# An antibody Fv against a DUF6809 family protein

The surface covered by this binder is mostly helical, mixing nonpolar side chains with lysines and acidic residues, and it has a short loop at one edge. It belongs to a DUF6809 family protein from Eubacteriales. All structures here are computed, as is every verdict on binding, and none has been measured.

Target sequence: MQSILEERYMGNIGFDAGYSPKNSPFVKSAKRKLDSMEKLNAMLDDTGKELFDTYCDAQGDIEGITRYDTYTDALKFGILLMVEVFTSTYTVAGERGAAKE

Starting Fv: VH: EVQLVESGGGLVQPGGSLRLSCAASGFGSSLYIPSWVRQAPGKGPEWVANIDPKNKLTHYVDSVKGRFTISRDNAKNSLYLQMNSLRAEDTAVYYCARAVLELGPFLYWGQGTLVTVSS VL: DIQMTQSPSSLSASVGDRVTVTCRASEFINGDLNWYQQKPGKAPKVLIYAGDLLKSGVPSRFSGSGSGTDFTLTISSLQPEDFATYYCQQDYSNSWTFGQGTKLEIK

This is the structural model for those sequences.
């Protein structure tokens, strides 16, 4: 298996999750959202629809920022973990390899 | 109810240009993927272009890349299609349509505007 | 692009008949398939989405099934208002494509 970096560089790895849409939690939640949006559209006047759209847009922005921050924090943690592993002042020693129950 | 109204269709010679407009009422484009879908006489629909509402990136069917430009004006809740270098095969009814963001079906469609490209 | 092939291209049936239309994708699309009904002079109207989910307000005589590459739309008891052309459409890829359509004629 080639490295994940090589596979990503070559375009063989996308960020398409292989998650099945049938009976998935995502699809079920998206259906619930759609059904609720249609009910709101029937209930709200024009002012309410504009406020709801503004709310949804702001929520989407927050989600995007949060997703980016979570992704970059996890990536930084992974990088820092590898740096610590390869630059540790101690090797895997029996003293450090013992697990307590 | 979401309502979509297209305008700007007409007769144009090959090589010419047209600009289509779509005015929307109801929920704004942040809840849907605004799109253009065309249907040639006697044929099935063909997706032409969209704008992803999250990353603002545009996508086009290969046959129109470099010739058509989709754009939007969120303040006016409007969608546009600039069509340049028109060809006879671009003759179709052009629909403004909105796909459901997470699920993908084209839930709302306008009435369509006819574009005819002929000499 | 993912090519969508419908079968049959047209069919005739009587009121009360069970009707089945198939759609085949040229490659795997999981369950990301939508079915539309279009009457002359009108825009298409979604019936089924995500392969088998019935759109709110659509009569329960319509159903969808299938996954992967092979999908089926079924009308369990044909009604006079079901005379129309039916299209499948995939939204799995960034280049959305429709089938060529199945014209349903009422005898």
């Amino acid at each position: 298996m080639q490295s994940i970096l090589e596979e990503r560089y070559m375009g063989n790895i996308g960020f398409d999750a292989g998650y099945s849409p049938k009976n998935s939690p995502f699809v079920k939640s998206a259906k619930r959202k759609l059904d609720s949006m249609e009910k709101l559209n029937a209930m709200l006047d024009d002012t309410g629809k504009e406020l709801f759209d503004t709310y949804c847009d702001a929520q989407g922005d927050i989600e995007g920022i949060t997703r980016y921050d979570t992704y970059t924090d996890a990536l930084k943690f992974g990088i820092l973990l590898m740096v610590e592993v390869f630059t540790s002042t101690y090797t895997v020693a029996g003293e450090r390899g013992a697990a307590k129950e | 109810e979401v309502q979509l109204v297209e305008s700007g269709g007409g007769l144009v010679q090959p090589g010419g240009s047209l600009r289509l407009s779509c005015a929307a009422s109801g929920f704004g484009s942040s809840l849907y993927i605004p799109s253009w879908v065309r249907q040639a006489p006697g044929k099935g629909p063909e997706w032409v272009a969209n704008i992803d509402p999250k990353n603002k990136l545009t996508h086009y069917v290969d046959s129109v890349k470099g010739r058509f430009t989709i754009s939007r004006d969120n303040a006016k809740n409007s969608l546009y299609l600039q069509m340049n270098s028109l060809r006879a095969e671009d003759t179709a009814v052009y629909y403004c349509a909105r796909a459901v963001l997470e699920l993908g079906p084209f839930l709302y469609w306008g009435q369509g505007t006819l574009v005819t490209v002929s000499s | 692009d993912i090519q969508m092939t419908q079968s049959p291209s047209s069919l005739s049936a009587s009121v009360g008949d069970r009707v089945t239309v198939t759609c085949r994708a040229s490659e795997f699309i999981n369950g990301d398939l939508n079915w539309y009904q279009q009457k002359p002079g009108k825009a298409p109207k979604v019936l089924i989405y995500a392969g088998d989910l019935l759109k709110s307000g659509v009569p329960s005589r319509f159903s969808g099934s299938g996954s992967g590459t092979d999908f089926t739309l079924t009308i369990s008891s044909l009604q006079p208002e079901d005379f129309a052309t039916y299209y499948c459409q995939q939204d799995y890829s960034n280049s959305w494509t429709f089938g060529q359509g199945t014209k349903l004629e009422i005898k």

HC and LC mark the binder's heavy and light chains, each numbered sequentially rather than by an antibody convention. Each variant is made from the template, the best design so far, and compared with it.

## CDR-H1 and CDR-H3 on the helical face

Q: What does HC G26W do at the start of CDR-H1?

A: Predicted affinity is about the same, so the template stands. Glycine only grazes target K49, while tryptophan rests against target N41, K49 and D53 and hydrogen-bonds to the K49 backbone. HC K54 also gains a salt bridge to target D57. Covering these polar residues may cost as much in displaced water as it returns.

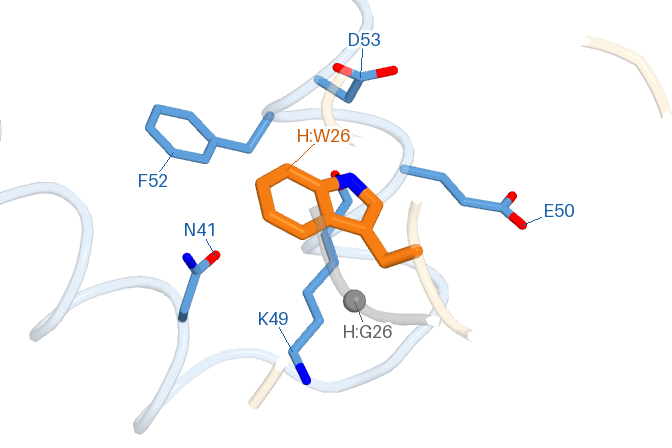
HC G26W beside target N41, K49, E50, F52 and D53, with the old side chain gray, the new one orange and target residues blue, as in all close-ups. Only one of the repeated predictions is pictured each time, with dashes for its possible hydrogen bonds; the text counts only contacts that most of the models share.

Q: Does branching matter in CDR-H3, as in HC L107I?

A: The substitution is predicted to be harmless, and the template is unchanged. Both isomers merely brush target L34 and E38, so there is little fit to gain or spoil.

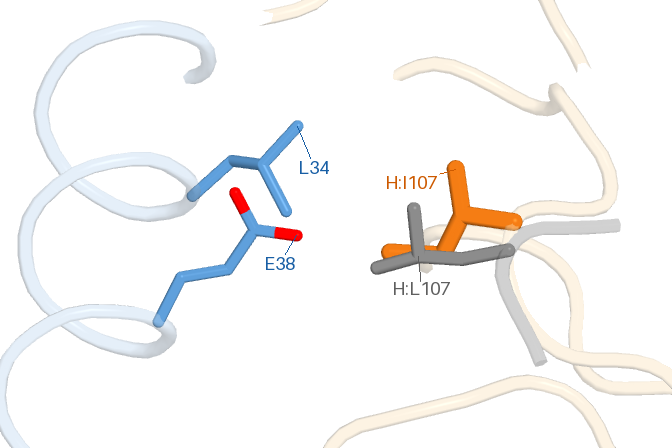
HC L107I with target L34 and E38.

Q: What if a CDR-H1 ring becomes a flexible chain, with HC Y32M?

A: Predicted binding holds steady, and tyrosine stays. Methionine lies against target M37 just as tyrosine does, suggesting that this contact needs nonpolar surface but no ring. Nearby, HC L31 trades target F52 for K33.

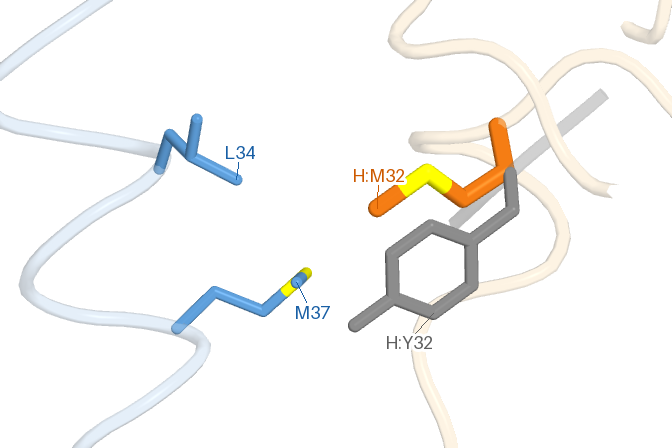
HC Y32M with target L34 and M37.

Q: How does HC P105F fare in CDR-H3?

A: Predicted affinity rises, and this variant becomes the template. Proline has no lasting contact with the target, but phenylalanine reaches target L34, already a partner of HC V100 and L103. Burying more of that leucine is the likely benefit, even though LC L53 loses its packing on target K31.

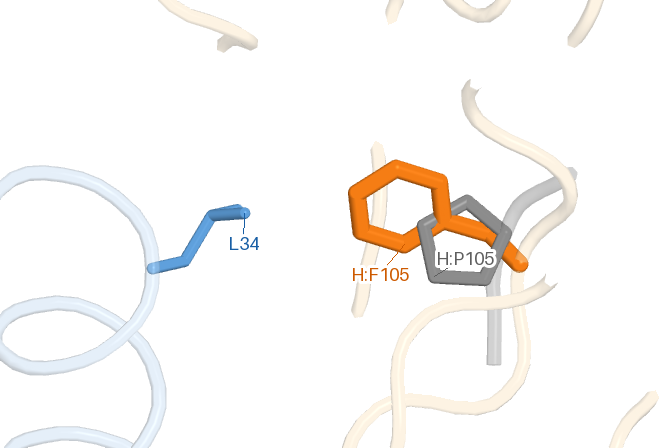
HC P105F with target L34.

Q: What comes of a longer polar side chain in CDR-H1, HC S29Q?

A: Predicted affinity stays level, so serine remains. Serine hardly meets target D53, and glutamine hydrogen-bonds to it only through the backbone, which serine can also do. LC N30 meanwhile loses a hydrogen bond to the backbone of target Y19.

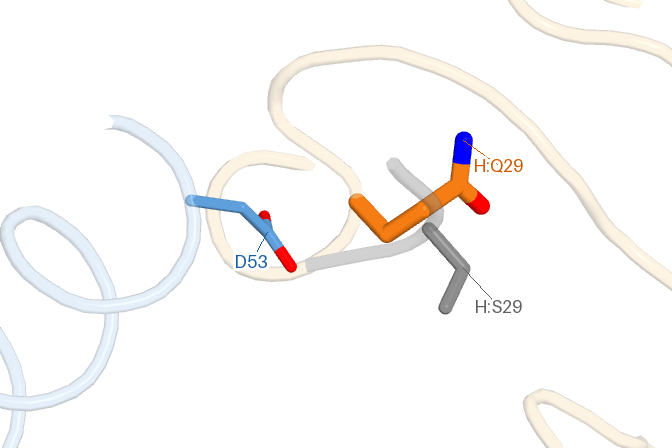
HC S29Q with target D53.

Q: And an acid at the start of CDR-H1, HC G26D?

A: Predicted binding is essentially unchanged, and the template keeps glycine. Aspartate forms no salt bridge with target K49 and only skims target D53. With tryptophan also neutral, this position looks tolerant.

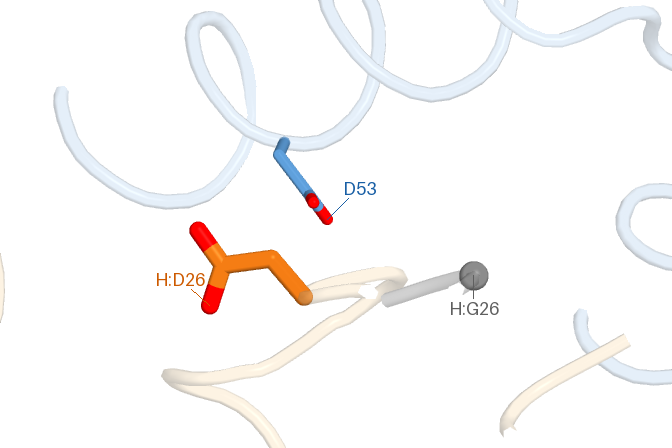
HC G26D with target D53, the old binder laid onto the new pose.

Q: What follows from HC F27Y + S30L + L31F in CDR-H1, combined with LC A50L in CDR-L2?

A: Predicted binding is weaker, and the set is dropped. Yet each new residue touches more. HC Y27 spreads over target M37, N41, K49 and F52 and hydrogen-bonds to the M37 backbone, where phenylalanine makes only glancing contact. HC L30 adds target C56 to D57, HC F31 adds target K33 to M37, F52 and C56, and LC L50 settles on target V27.

The bond from LC N30 to target Y19 disappears, but it does so with HC S29Q too, so the contacts do not explain the decline. Crowding is possible, though no single substitution can be blamed.

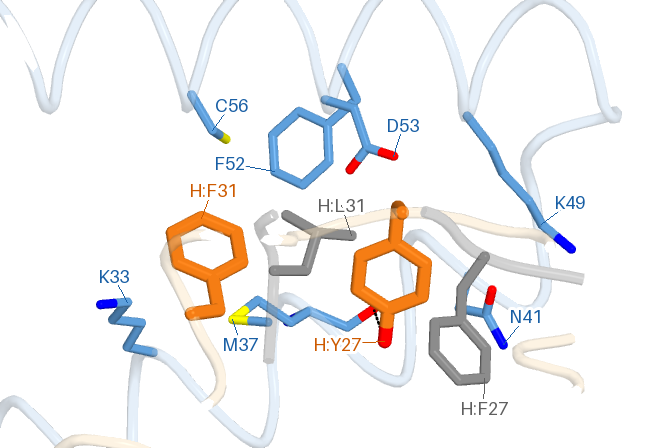
HC F27Y + L31F with target K33, M37, N41, K49, F52, D53 and C56.

Q: How does a charge in CDR-H3, HC L103D, affect the design?

A: It is predicted to be harmful, so leucine is retained. Leucine sits against target A30 and L34, whereas aspartate holds no steady contact, and the bond from LC N30 to target Y19 is again lost. A carboxylate is costly to strip of water and gets little back from alanine or leucine, which probably explains the result.

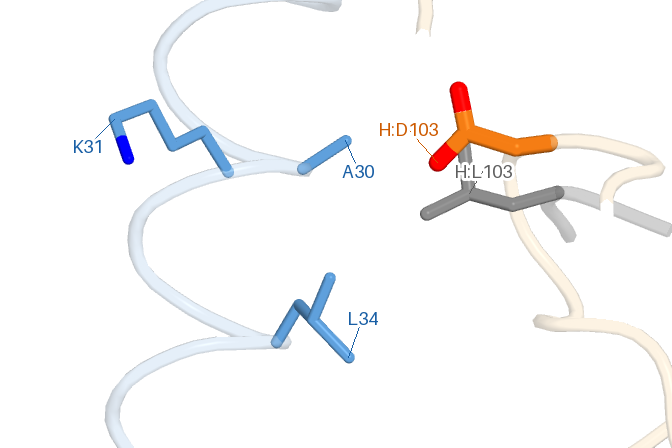
HC L103D with target A30, K31 and L34.

Q: What happens when CDR-H1 takes a proline, HC G28P?

A: Predicted affinity is higher, and the substitution enters the template. Glycine scarcely reaches target D53, while the proline ring nestles against target F52 and C56. The HC G26 backbone now hydrogen-bonds to target N41, and HC S29 bonds to target D53 through both backbone and side chain.

Proline restricts the backbone, so it may hold the loop in a useful shape while adding nonpolar contact. The bond from LC N30 to target Y19 is lost here as well, which suggests that it is dispensable.

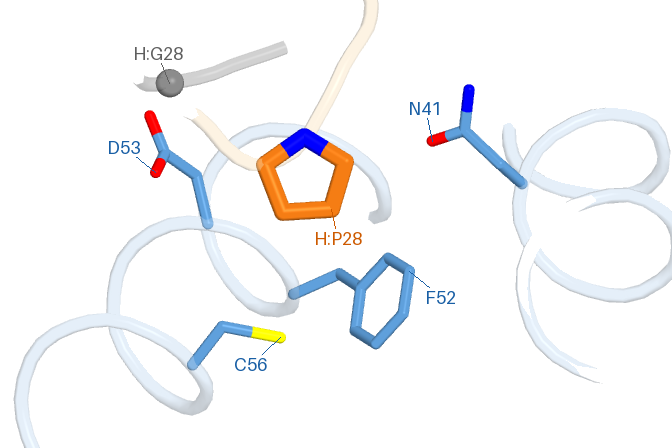
HC G28P with target N41, F52, D53 and C56, the old binder laid onto the new pose.

## CDR-H2 and the surrounding loops

Q: What about HC Y32F + P53Y + G104K, one in each heavy-chain CDR, combined with LC N94I in CDR-L3?

A: Predicted binding is stronger, and all four pass into the template. HC F32 keeps tyrosine's contact with target M37. HC Y53 just brushes target D57, where proline has no steady partner. Neither HC 104 nor LC 94 engages the target consistently, before or after.

Elsewhere, HC S29 gives up its side-chain bond to target D53, HC L31 leaves target M37, and LC L53 leaves target K31. These contacts do not account for the gain. An effect on loop shape is conceivable, but no substitution can be credited alone.

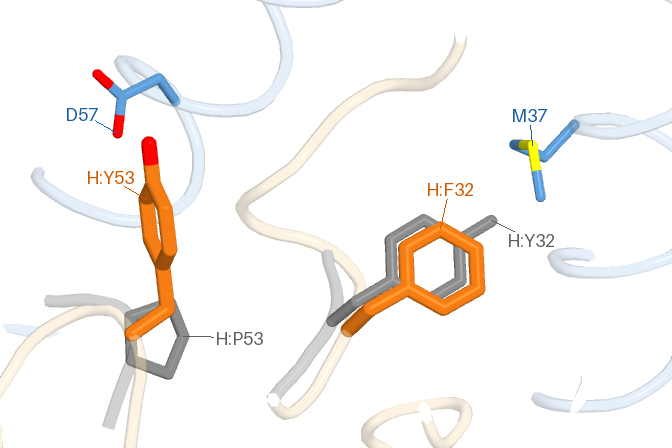
HC Y32F + P53Y with target M37 and D57.

Q: Does the CDR-H2 hydroxyl matter, as tested by HC Y53F?

A: Removing it is predicted to be harmless, and the template keeps tyrosine. Either ring only grazes target D57, so the hydroxyl seems to contribute little.

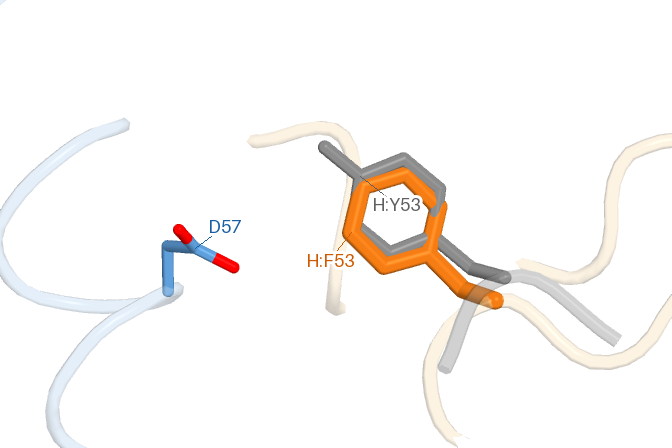
HC Y53F with target D57.

## The light-chain side

Q: What does an amide-to-acid swap in CDR-L1, LC N30D, bring?

A: Predicted affinity barely moves, and asparagine stays. Both residues lean on target Y19, and aspartate adds a hydrogen bond to it. At the edge of an interface, such a bond may simply replace one made with water.

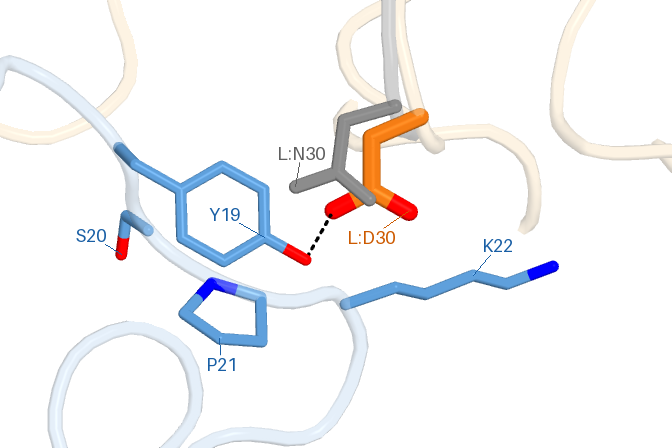
LC N30D with target Y19, S20, P21 and K22.

Q: Does the length of a CDR-L2 acid matter, in LC D52E?

A: Predicted binding is much the same, leaving the template as it is. Glutamate still lies against target K22 but loses aspartate's salt bridge, while LC N30 picks up target P21. Either the bridge is worth little or the new contact offsets it.

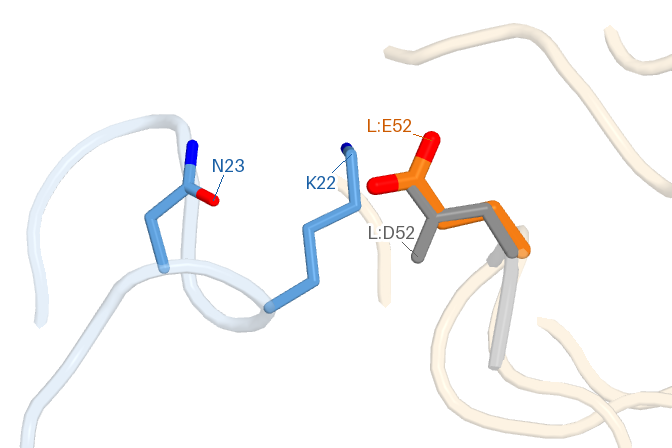
LC D52E with target K22 and N23.

Q: What does proline do next door, as LC G51P?

A: Predicted affinity neither rises nor falls appreciably, so glycine is kept. Neither residue has a stable target contact. The same swap at HC 28 puts a ring against nonpolar partners, which may be why the results differ.

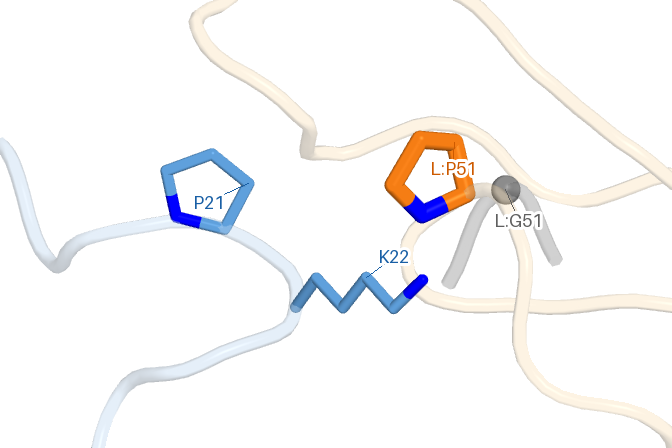
LC G51P with target P21 and K22.

Q: How does HC S30M in CDR-H1 fare with LC N30Y + Y49F + L53V, in CDR-L1, the framework and CDR-L2 respectively?

A: Predicted affinity is comparable, and none is adopted. HC M30 exchanges serine's hydrogen bonds to the backbone of target C56 and D57 for packing on those residues and G60. LC Y30 loses asparagine's contact with target Y19.

LC F49 and V53 both press on target K31, which their predecessors hardly reach. LC A50 also gains target V27, and LC S56 hydrogen-bonds to target K31 and D35. Gains and losses may cancel, but their separate effects are unknown.

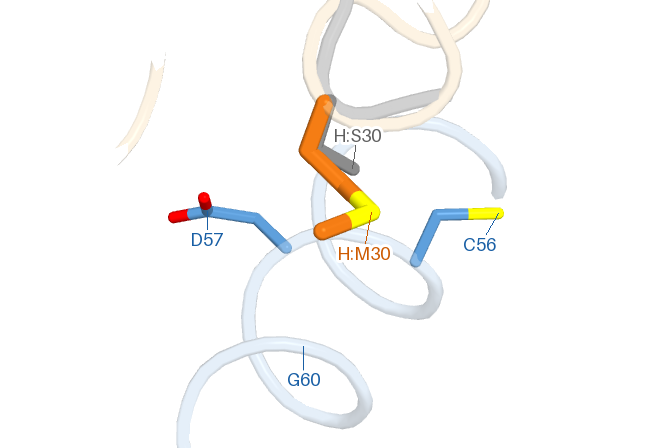
HC S30M with target C56, D57 and G60.

Q: What does a hydroxyl add in CDR-L1, with LC F28Y?

A: Predicted binding is unaltered, and phenylalanine remains. Neither ring stays in touch with the target. LC Y92 comes to rest on target Y19, without evident benefit.

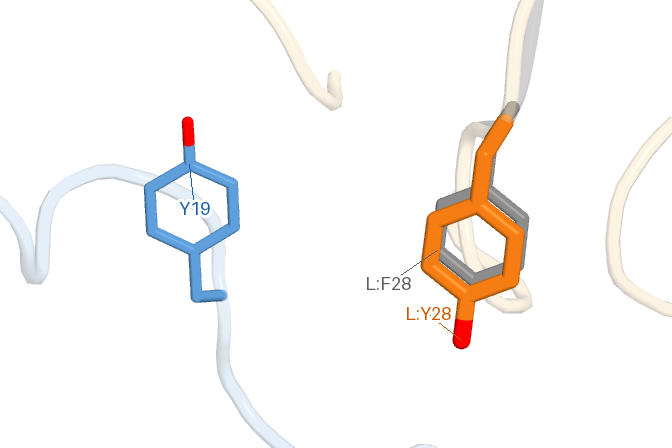
LC F28Y with target Y19.

## The interface as a whole

The best design carries HC G28P + Y32F + P53Y + G104K + P105F and LC N94I. Its predicted affinity is far higher than that of the starting Fv, and its interface is modelled with confidence.

Final Fv: VH: EVQLVESGGGLVQPGGSLRLSCAASGFPSSLFIPSWVRQAPGKGPEWVANIDYKNKLTHYVDSVKGRFTISRDNAKNSLYLQMNSLRAEDTAVYYCARAVLELKFFLYWGQGTLVTVSS VL: DIQMTQSPSSLSASVGDRVTVTCRASEFINGDLNWYQQKPGKAPKVLIYAGDLLKSGVPSRFSGSGSGTDFTLTISSLQPEDFATYYCQQDYSISWTFGQGTKLEIK

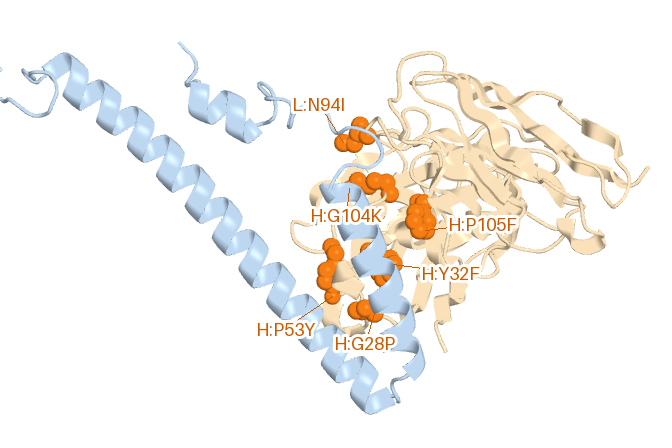
The final complex, with the target pale blue, the binder pale orange and side chains that differ from the start shown as orange spheres.

The predictions favor nonpolar cover for two helical patches. Target A30 and L34 take CDR-H3, with valine at HC 100, leucine at HC 103 and phenylalanine at HC 105. Target M37, F52 and C56 take CDR-H1, with proline at HC 28, leucine at HC 31 and a sizeable hydrophobic side chain at HC 32. HC Y53, HC K104 and LC I94 are supported only as a group with HC F32.

Polar partners border these patches in the model. The CDR-H1 backbone bonds to target N41 and D53, and HC K54 pairs with target D57 and D61. HC E102 pairs with target K33, LC K55 with target E38, and LC D52 with target K22. Their individual worth is uncertain, and the last bridge can be lost with little predicted change.

The predictions argue against aspartate at HC 103 and against enlarging HC 27, 30 and 31 together with LC 50. Extra contacts at the polar rim or around target Y19 bring no clear predicted gain, whereas the single substitutions that raise predicted affinity each place a ring against nonpolar target side chains.